# Design review: a nanobody against uroporphyrinogen-III synthase

The target is uroporphyrinogen-III synthase from Erythrobacteraceae, an enzyme of tetrapyrrole biosynthesis. The sequence used here may be a single domain of the protein.

Target sequence: MTKAFAIRPEPGLSKTIAAGAARALPIAGVALFKVIPSGWTLPDLEAFDALLVGSANAFRHGGDKLSALTHLPVLAVGQTTADAARDAGFTVARVGSGGLQQVLDGIGGDFQHLLRLSGEDHVTLSSPADVQITERIVYRIGKVDLPEEVAAQLSKGALVLLHSAEAAQHFVNECNRLGVDRTHVSLCALGPRILEPVGEGWQAARAAASPNENDLLALAIAMCQE

Starting nanobody (VHH, 120 residues): QVQLVESGGGLVQAGGSLRLSCAASGSKFRINAMGWYRQAPGKQREVVATSFNNGFLRYADSVKGRFTISRDNDKNTVDLQMNNLKPEDTADYYCRALEIGGTGNGKFYWGQGTQVTVSS

A model of the two together, with the target as the first chain:
């Protein structure tokens, strides 16, 4: 029986493992990305009238310095970010539904001096003429090395579930670095674009019929059974 | 509905003092911030001073050391003591309150304004 691995980050990794278990497909989890707190400095707190936040990760990983900012109301990209803000002791003045630019465009004259807390790979925003935005990078997304013991298991025969092209690319790079024998590894991707960076030489490389978890897991089960 | 009523404006000579007061009524939720903004003729509205619910105070650079904001949470009032007034302080002064409660967006409320004129 071929061992199945999933390499997506949390919280999706746990969801995939649970969905596999519900279908009698044991999936081992190997997250190849993690959120890494970044060192950052508090700006002059008198300069701002609100926080602008595009990810719950800013609250989860911003560290003890966040407690100095709790007087500032939060303009959150969406409900998940708003909930994380409230759990961290903040009050929320806006909750978006269509991205951080939409939140920014919708502030009207209510806010003029925003402190943006973001990750290193944050989206570029177009600031309205009467709004000033100061940015602090409080986290980054780091690549995690594939464990050598997992690489050894892959060379003995495995199926790997791929949910993103970035994960697929990093997985391939790690297989190359560790000398994983591709001829024993099958790839099961959520969609065909995910397979574009993986190259040739795999035992099999297939994409789900539709880009959803049910079709992905059905394909994975079929591939494990050959 | 939150209603904000300002008072205390008027005409004063340079070097003089005025005290503005703002009272909020009709709030159903906690007032997160109360403060003062001003708008001079031909200029954009700018923040003067803000009192946040945790006691943090914000002042515009142009008024630091001359203006003092104070807040009475029991009465939902915010005052602005303005000392050593300069002609550049001439503006309409507006009280603003941010009400945040429950789930959803916070609401801003503005007063109708009070005129401060500083003559040289």
């Amino acid at each position: 029986m071929t061992k199945a691995f999933a390499i997506r980050p949390e919280p999706g990794l746990s969801k995939t493992i649970a969905a596999g278990a519900a279908r009698a497909l044991p999936i081992a989890g190997v997250a190849l990305f993690k959120v890494i707190p970044s060192g950052w400095t508090l700006p002059d707190l008198e300069a701002f009238d609100a926080l602008l936040v595009g990810s719950a990760n800013a609250f989860r990983h911003g560290g003890d310095k966040l407690s100095a900012l709790t007087h500032l109301p939060v303009l959150a990209v969406g409900q998940t970010t708003a909930d994380a803000a409230r759990d961290a002791g903040f009050t929320v003045a806006r909750v978006g539904s269509g991205g951080l630019q939409q939140v920014l465009d919708g502030i009207g004259g209510d806010f003029q001096h925003l402190l943006r807390l973001s990750g290193e790979d944050h989206v570029t925003l177009s600031s309205p003429a009467d709004v000033q935005i100061t940015e602090r990078i409080v986290y980054r997304i780091g690549k995690v090395d594939l464990p050598e013991e997992v690489a050894a298991q892959l060379s003995k025969g495995a199926l790997v579930l791929l949910h993103s092209a970035e994960a697929a690319q990093h997985f391939v790079n790690e297989c190359n670095r560790l000398g994983v024998d591709r001829t024993h590894v099958s790839l099961c991707a959520l969609g065909p674009r995910i397979l574009e960076p993986v190259g040739e030489g795999w035992q099999a490389a297939r994409a789900a019929a539709s880009p959803n978890e049910n079709d992905l897991l059905a394909l994975a089960i079929a591939m494990c059974q050959e | 509905q939150v209603q904000l009523v300002e008072s205390g404006g008027g005409l004063v000579q340079a070097g003089g003092s005025l005290r503005l007061s703002c009272a909020a009524s009709g709030s159903k939720f906690r007032i997160n911030a109360m403060g003062w903004y001003r708008q001079a003729p031909g200029k954009q509205r700018e923040v003067v001073a803000t009192s946040f619910n945790n006691g943090f105070l914000r002042y515009a650079d142009s008024v630091k050391g001359r203006f003092t904001i104070s807040r009475d949470n029991d009465k939902n009032t915010v005052d602005l003591q303005m000392n050593n007034l300069k002609p550049e302080d001439t503006a309409d002064y507006y009280c603003r309150a941010l009400e945040i409660g429950g789930t959803g967006n916070g609401k801003f409320y503005w007063g109708q304004g009070t005129q401060v004129t500083v003559s040289s």

Numbering is sequential along each chain and follows no antibody scheme. The site on the target is made largely of loops, with some helix and strand. It takes in Leu45 to Asp49, the His71 to Pro73 loop, the helical Arg86, the Gly89 to Ala93 loop, and Gly108 to His113.

At the start, the binder's CDR2 lies against the target's Leu45 to Asp49 stretch, His71 and Leu72. CDR3 covers target Pro73, the segment around Val92, and Asp110 and Phe111. All structures and outcomes here come from a model's predictions, and none is measured. Each step alters the reference, meaning the best design so far, and is compared with it.

## CDR2 beside the Leu45 helix

Step 1 makes two substitutions in CDR2, Asn53→Ser and Phe56→Pro. Asn53 has no consistent contact with the target, while Phe56 rests against target Leu45, Glu46 and His71. The pair comes out ahead in the prediction and becomes the reference.

Ser53 also stays clear of the target, and Pro56 meets the same residues as the phenylalanine. Binder Arg58 loses its hydrogen bonds to the backbone of target Glu46 and Ala47, and its contact with Phe48. Proline may stiffen the loop while still covering the patch, though this step cannot separate the two substitutions.

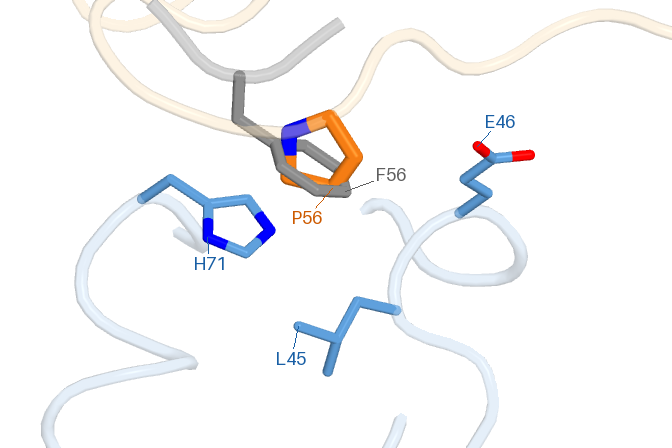
Phe56→Pro, with the old side chain in gray, the new one in orange, and target Leu45, Glu46 and His71 in blue. In every panel, a dashed line is a polar contact in that particular model; the discussion ignores those that don't recur across predictions.

## CDR3 along the Gly89 to Ala93 loop

Step 2 introduces Gly101→Thr and Gly104→Leu. Gly101 has no lasting target contact, and Gly104 only grazes target Val92. The variant ranks higher, and both substitutions are carried forward.

Leu104 lies against target Arg86, Gly89 and Phe90, and its backbone hydrogen-bonds to that of Val92. Thr101 finds no steady partner. Binder Tyr37 gains a hydrogen bond to the target's Asp110 backbone, binder Val47 reaches target Gln112, and binder Arg58 trades target His113 for Ala47. The bond from binder Asn32 to target Thr91 disappears. Leucine covering unused surface is a plausible explanation, but a contribution from Thr101 cannot be excluded.

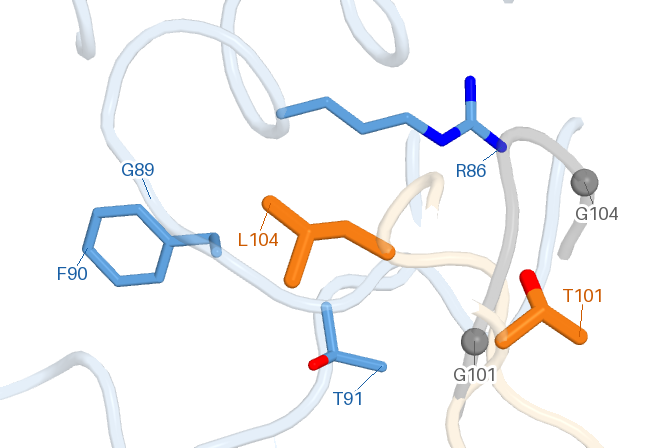
Gly104→Leu and Gly101→Thr with target Arg86, Gly89, Phe90 and Thr91, the old binder laid onto the new pose.

Step 3 pairs Asn54→Glu in CDR2 with Phe108→Ile in CDR3. In the reference, Asn54 brushes target His71, and Phe108 sits against target Ala93 and Phe111. This combination ranks lower and is dropped.

Glu54 remains at the fringe of His71, while Ile108 keeps Phe111 and touches Asp110 in place of Ala93. Among other shifts, the new Tyr37 hydrogen bond and Val47 contact are lost. Isoleucine may fill the space less well than a flat ring, or the added negative charge may be unwelcome at a site with several acidic residues.

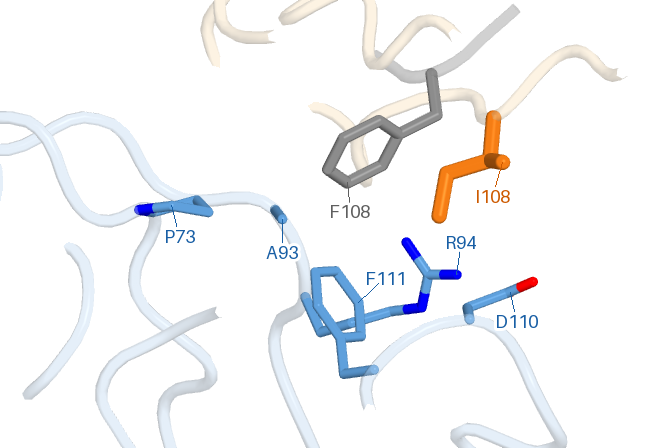
Phe108→Ile with target Pro73, Ala93, Arg94, Asp110 and Phe111.

Step 4 is a single substitution, Ile100→Val, at a residue that leans on target Thr91. It is predicted to be helpful and joins the reference.

Valine keeps the Thr91 contact, and binder Phe108 now also reaches target Pro73. A similar branched side chain with one carbon fewer may let CDR3 settle more closely.

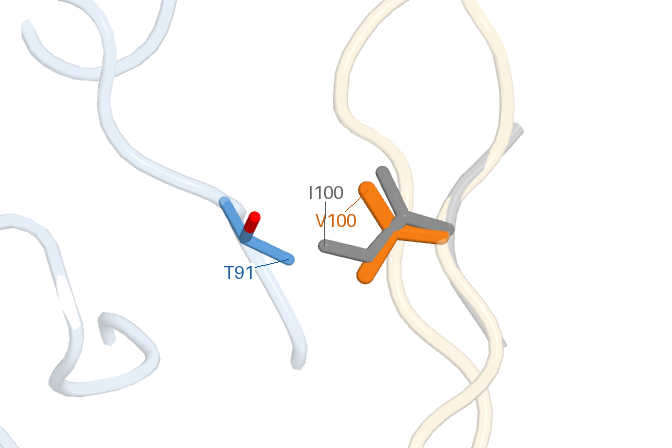
Ile100→Val beside target Thr91.

## The contacts at Asp110, Thr91 and His71

Step 5 combines Gly55→Asn and Arg96→Tyr. Gly55 is in marginal contact with target His71, and Arg96 hydrogen-bonds to the backbone of target Asp110. The variant comes out far behind in the prediction, so the reference stands.

The model cannot place this binder reliably, which leaves no new contacts to read. Losing arginine's hydrogen bond is one possible cause, and losing glycine's backbone freedom in CDR2 is another.

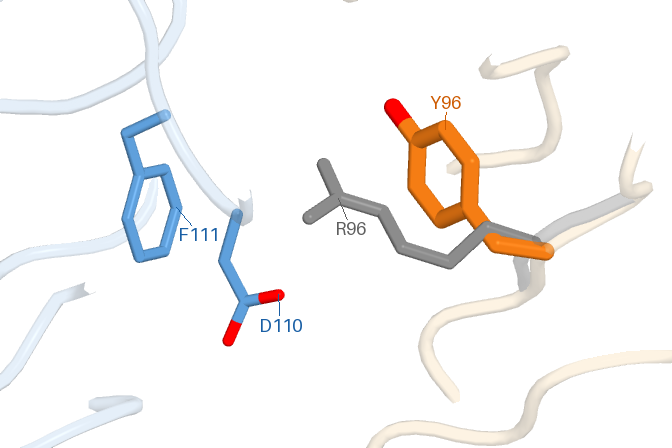
Arg96→Tyr near target Asp110 and Phe111, laid onto the earlier design's pose.

Step 6 tries Tyr59→Asn with Val100→His. Tyr59 only skims target Glu46, whereas Val100 rests on target Thr91. Together they are predicted to be very harmful, and neither is kept.

No dependable binding arrangement emerges. Histidine may be too bulky or polar where valine is preferred to isoleucine, but removing the tyrosine could also disturb the support for CDR2.

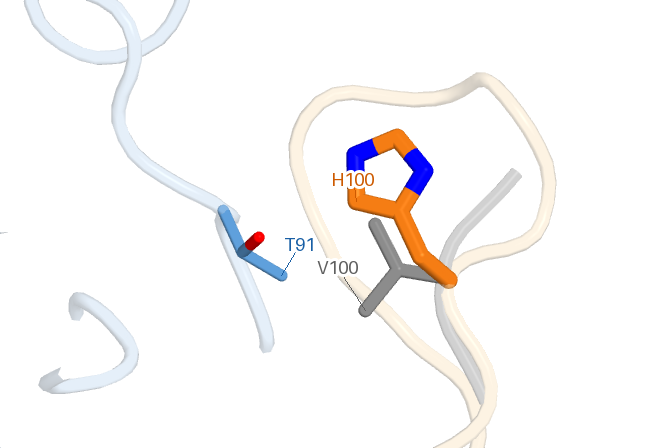
Val100→His beside target Thr91, laid onto the earlier design's pose.

Step 7 makes only Phe52→Asp, replacing a ring that lies against target His71 and Leu72. The design ranks far lower and is set aside.

Its position on the target is uncertain. Aspartate removes a broad nonpolar surface and would bring a negative charge into the neighbourhood of target Asp49, and either effect could be costly.

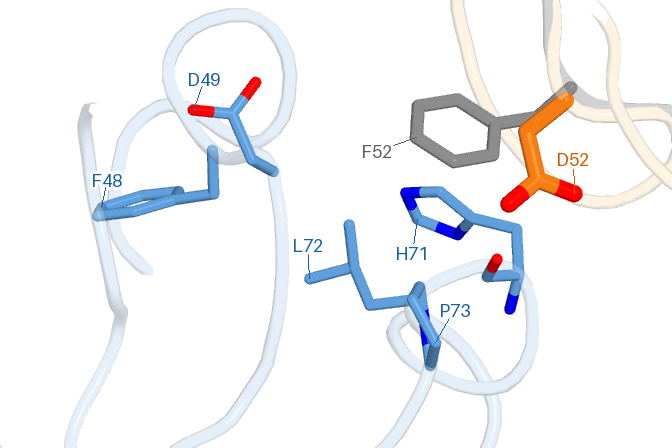
Phe52→Asp with target Phe48, Asp49, His71, Leu72 and Pro73, laid onto the earlier design's pose.

Step 8 makes Arg96→Trp on its own, again replacing the side chain that bonds to the target's Asp110 backbone. The prediction puts it far behind, and arginine stays.

The model settles on no clear complex, and this time the loss belongs to position 96 alone. Tryptophan can donate a hydrogen bond, but it probably cannot replace arginine's flexible reach and positive charge beside an acidic residue.

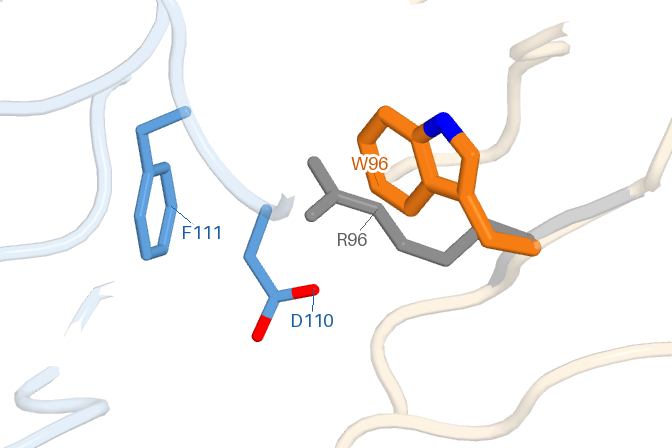
Arg96→Trp near target Asp110 and Phe111, laid onto the earlier design's pose.

## The helical patches at Leu45 and Arg86

Step 9 brings Pro56→Lys and Leu57→Ile into CDR2. Pro56 covers target Leu45, Glu46 and His71, while Leu57 has only a glancing contact with that glutamate. The pair ranks far below the reference and is discarded.

Lys56 retains only His71 and forms no salt bridge with target Glu46, despite the opposite charges. Ile57 stays peripheral, and binder Phe108 loses target Pro73. A long, flexible side chain seems a poor substitute for proline's compact ring, although Ile57 may share the blame.

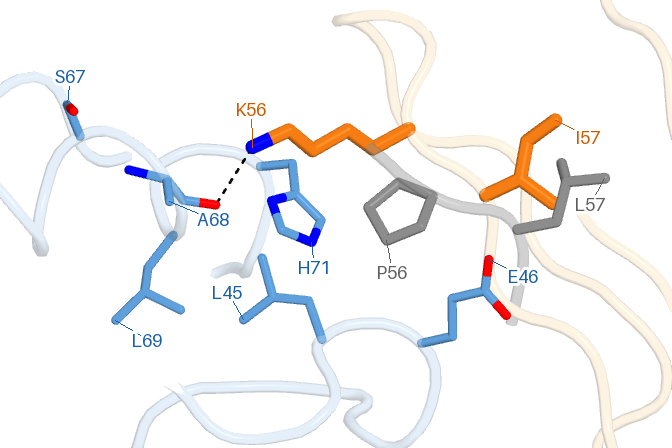
Pro56→Lys and Leu57→Ile with target Leu45, Glu46, Ser67, Ala68, Leu69 and His71.

Step 10 shortens two CDR3 side chains through Val100→Ala and Leu104→Val. Val100 touches target Thr91, and Leu104 spans target Arg86, Gly89 and Phe90 while bonding to the Val92 backbone. The change is predicted to be strongly harmful and is not adopted.

Ala100 still reaches Thr91, but Val104 merely grazes Arg86 and Val92, without the backbone bond. Binder Asn105 loses a hydrogen bond to target Arg86, and binder Phe108 leaves Pro73. Contacts gained by binder Asn32, Phe52 and Arg58 do not compensate. The pattern suggests that valine is too short for position 104, though the two substitutions are not tested apart.

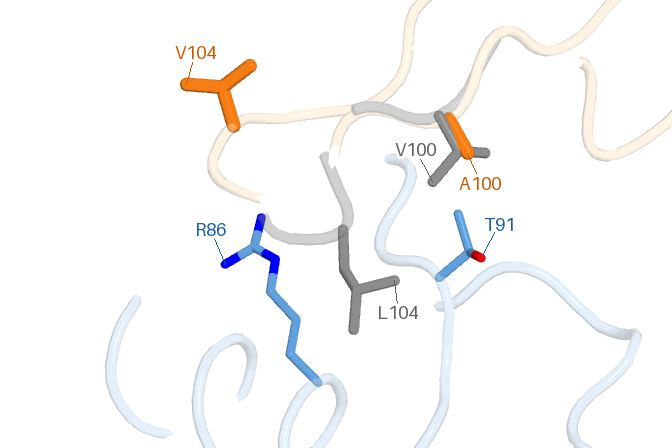
Leu104→Val and Val100→Ala with target Arg86 and Thr91, the old binder laid onto the new pose.

## Around the His71 to Pro73 loop

Step 11 joins Phe52→Gly to Arg96→Thr. The old residues supply, respectively, the ring against target His71 and Leu72 and the bond to the target's Asp110 backbone. This variant falls far behind in the prediction, leaving the reference unchanged.

It has no trustworthy placement. Each position has already proved sensitive alone, so either substitution might be enough to explain the result.

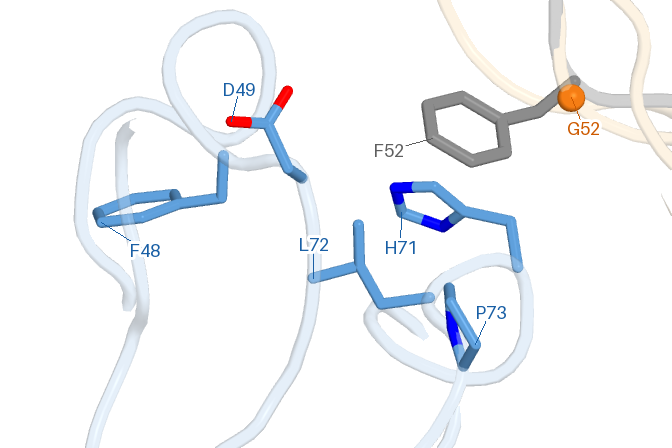
Phe52→Gly with target Phe48, Asp49, His71, Leu72 and Pro73, laid onto the earlier design's pose.

Step 12 makes Arg58→His and Leu98→Phe. Arg58 forms a salt bridge with target Asp49, and it both touches target Ala47 and bonds to its backbone. Leu98 sits against target Pro73. The result ranks much lower and is not carried forward.

The modelled complex is too uncertain to interpret. Histidine, shorter and mostly neutral, is unlikely to preserve the salt bridge, and phenylalanine may crowd Pro73. Their separate costs are unknown.

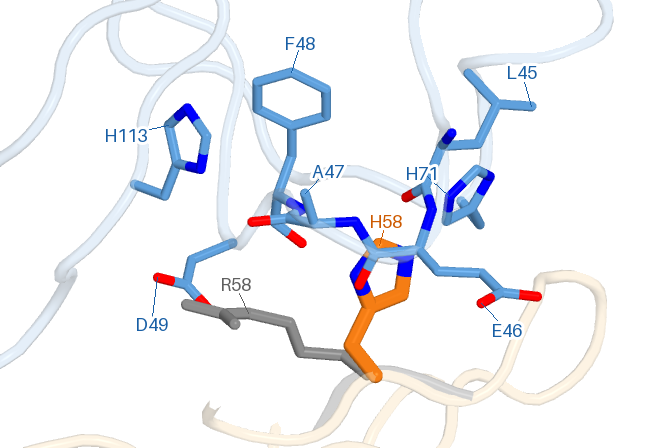
Arg58→His with target Leu45 to Asp49, His71 and His113, laid onto the earlier design's pose.

## CDR3 at Val92 and Asp110

Step 13 couples Gly55→Ser with Leu104→Gly, which restores the starting residue at 104. Gly55 scarcely meets target His71, while Leu104 contacts target Arg86, Gly89 and Phe90 and the Val92 backbone. The pair is predicted to be very harmful, and the reference holds.

The model finds no convincing way to seat the binder. Losing the leucine fits the trend of steps 2 and 10. However, both variants that replace Gly55 rank far lower, so that glycine may matter as well.

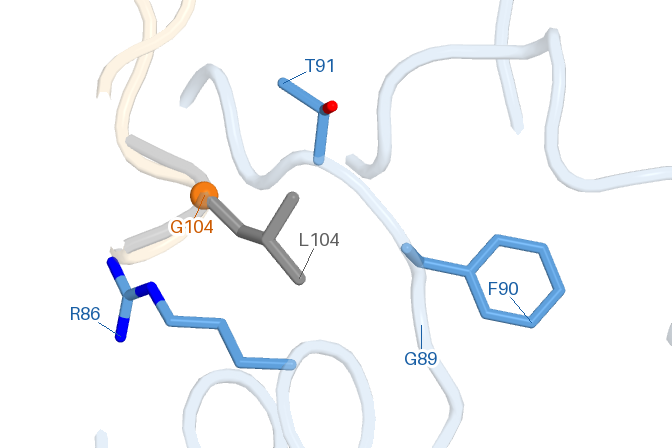
Leu104→Gly with target Arg86, Gly89, Phe90 and Thr91, laid onto the earlier design's pose.

Step 14 introduces Gly106→His with Phe108→Ile. Gly106 pairs backbone to backbone with target Val92, and Phe108 touches target Pro73, Ala93 and Phe111. The design comes out far behind in the prediction and is dropped.

His106 keeps the backbone bond, contacts target Pro73, Thr91 and Ala93, and hydrogen-bonds to Thr91. Ile108 again lies against Asp110 and Phe111. Meanwhile, binder Tyr37, Val47 and Leu104 lose their packing against target Asp110, Gln112 and Gly89, respectively. The histidine's added contacts do not explain the outcome. Its bulk may shift the rest of the binder, compounding any cost of losing the ring at 108.

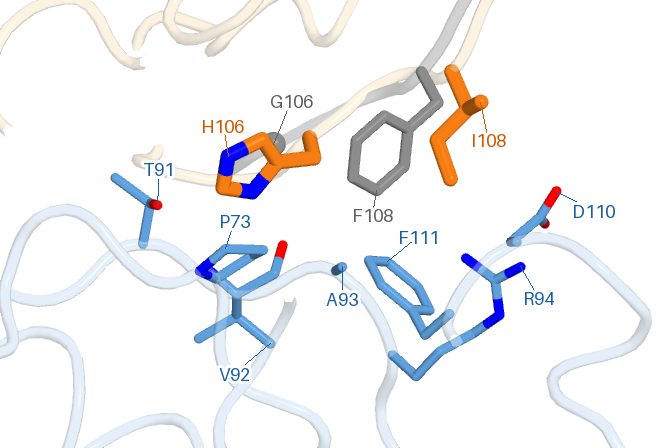
Gly106→His and Phe108→Ile with target Pro73, Thr91 to Arg94, Asp110 and Phe111.

Step 15 uses Arg96→Gly to remove the side chain that bonds to the target's Asp110 backbone. It ranks far lower, so Arg96 is retained.

No reliable complex is predicted. Because glycine fares badly just as tryptophan does, crowding alone cannot explain this position. Arginine's hydrogen bonding, reach and charge are the likelier requirement, which also fits the tyrosine and threonine variants.

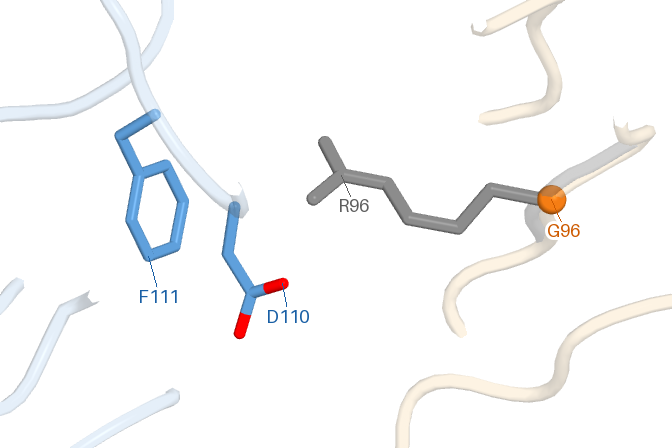
Arg96→Gly near target Asp110 and Phe111, laid onto the earlier design's pose.

## CDR2 against His71

Step 16 restores a starting residue with Pro56→Phe, where proline contacts target Leu45, Glu46 and His71. The reversal comes out behind in the prediction, and proline stays.

Phenylalanine touches the same residues. Binder Arg58 regains target Phe48, but binder Arg45 loses its backbone hydrogen bond to target Gln112, and binder Phe108 loses Pro73. This step isolates a preference for proline over phenylalanine, perhaps through its effect on loop shape and the seating of the whole binder.

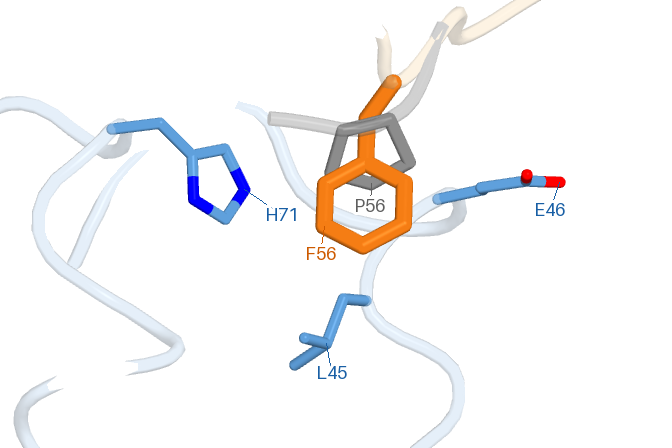
Pro56→Phe with target Leu45, Glu46 and His71.

Step 17 makes Phe52→Asn, exchanging the ring on target His71 and Leu72 for a neutral amide. It is predicted to be highly harmful and is not kept.

The binder again lacks a well-defined position. Since asparagine is uncharged, repulsion cannot be the whole explanation at 52. The aspartate, glycine and asparagine variants all remove a large nonpolar ring, which is the likely common cause.

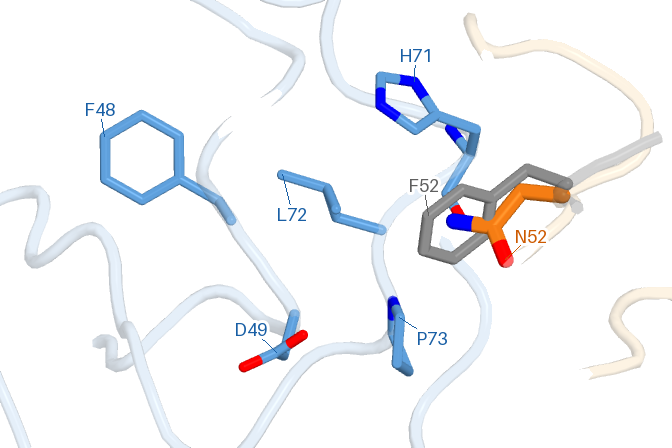
Phe52→Asn with target Phe48, Asp49, His71, Leu72 and Pro73, laid onto the earlier design's pose.

## The whole interface

The best design overall is the reference set in step 4, carrying Asn53→Ser, Phe56→Pro, Ile100→Val, Gly101→Thr and Gly104→Leu. It ranks far higher than the start, and its interface is predicted with confidence.

Final sequence: QVQLVESGGGLVQAGGSLRLSCAASGSKFRINAMGWYRQAPGKQREVVATSFSNGPLRYADSVKGRFTISRDNDKNTVDLQMNNLKPEDTADYYCRALEVTGTLNGKFYWGQGTQVTVSS

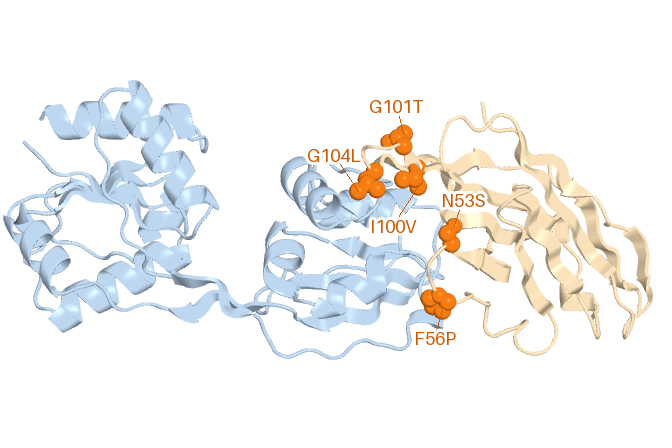
The final complex, with the target in pale blue, the binder in pale orange, and side chains that differ from the start as orange spheres.

The predictions most clearly favor a binder with a large nonpolar ring at 52, against target His71 and Leu72, and arginine at 96, reaching the target's Asp110 backbone. Single substitutions also support compact side chains at two positions: proline over phenylalanine at 56, beside the target's Leu45 helix, and valine over isoleucine at 100, on target Thr91.

With less certainty, because the evidence comes from paired substitutions, they favor a nonpolar side chain of leucine's length at 104, an aromatic ring at 108, arginine at 58 for target Asp49, and leucine at 98 for target Pro73. The backbones of binder Leu104 and Gly106 hold target Val92. The binder's framework residues Tyr37, Arg45, Glu46 and Val47 engage the target around Asp110 and Gln112, but no step varies them.

The changes to avoid are small or polar residues at 52, replacements for Arg96 and, more tentatively, shortening Leu104 or giving Gly55 or Gly106 a side chain. Added local contacts are not enough on their own: the predictions favor designs that keep CDR2, CDR3 and the framework seated on the target together.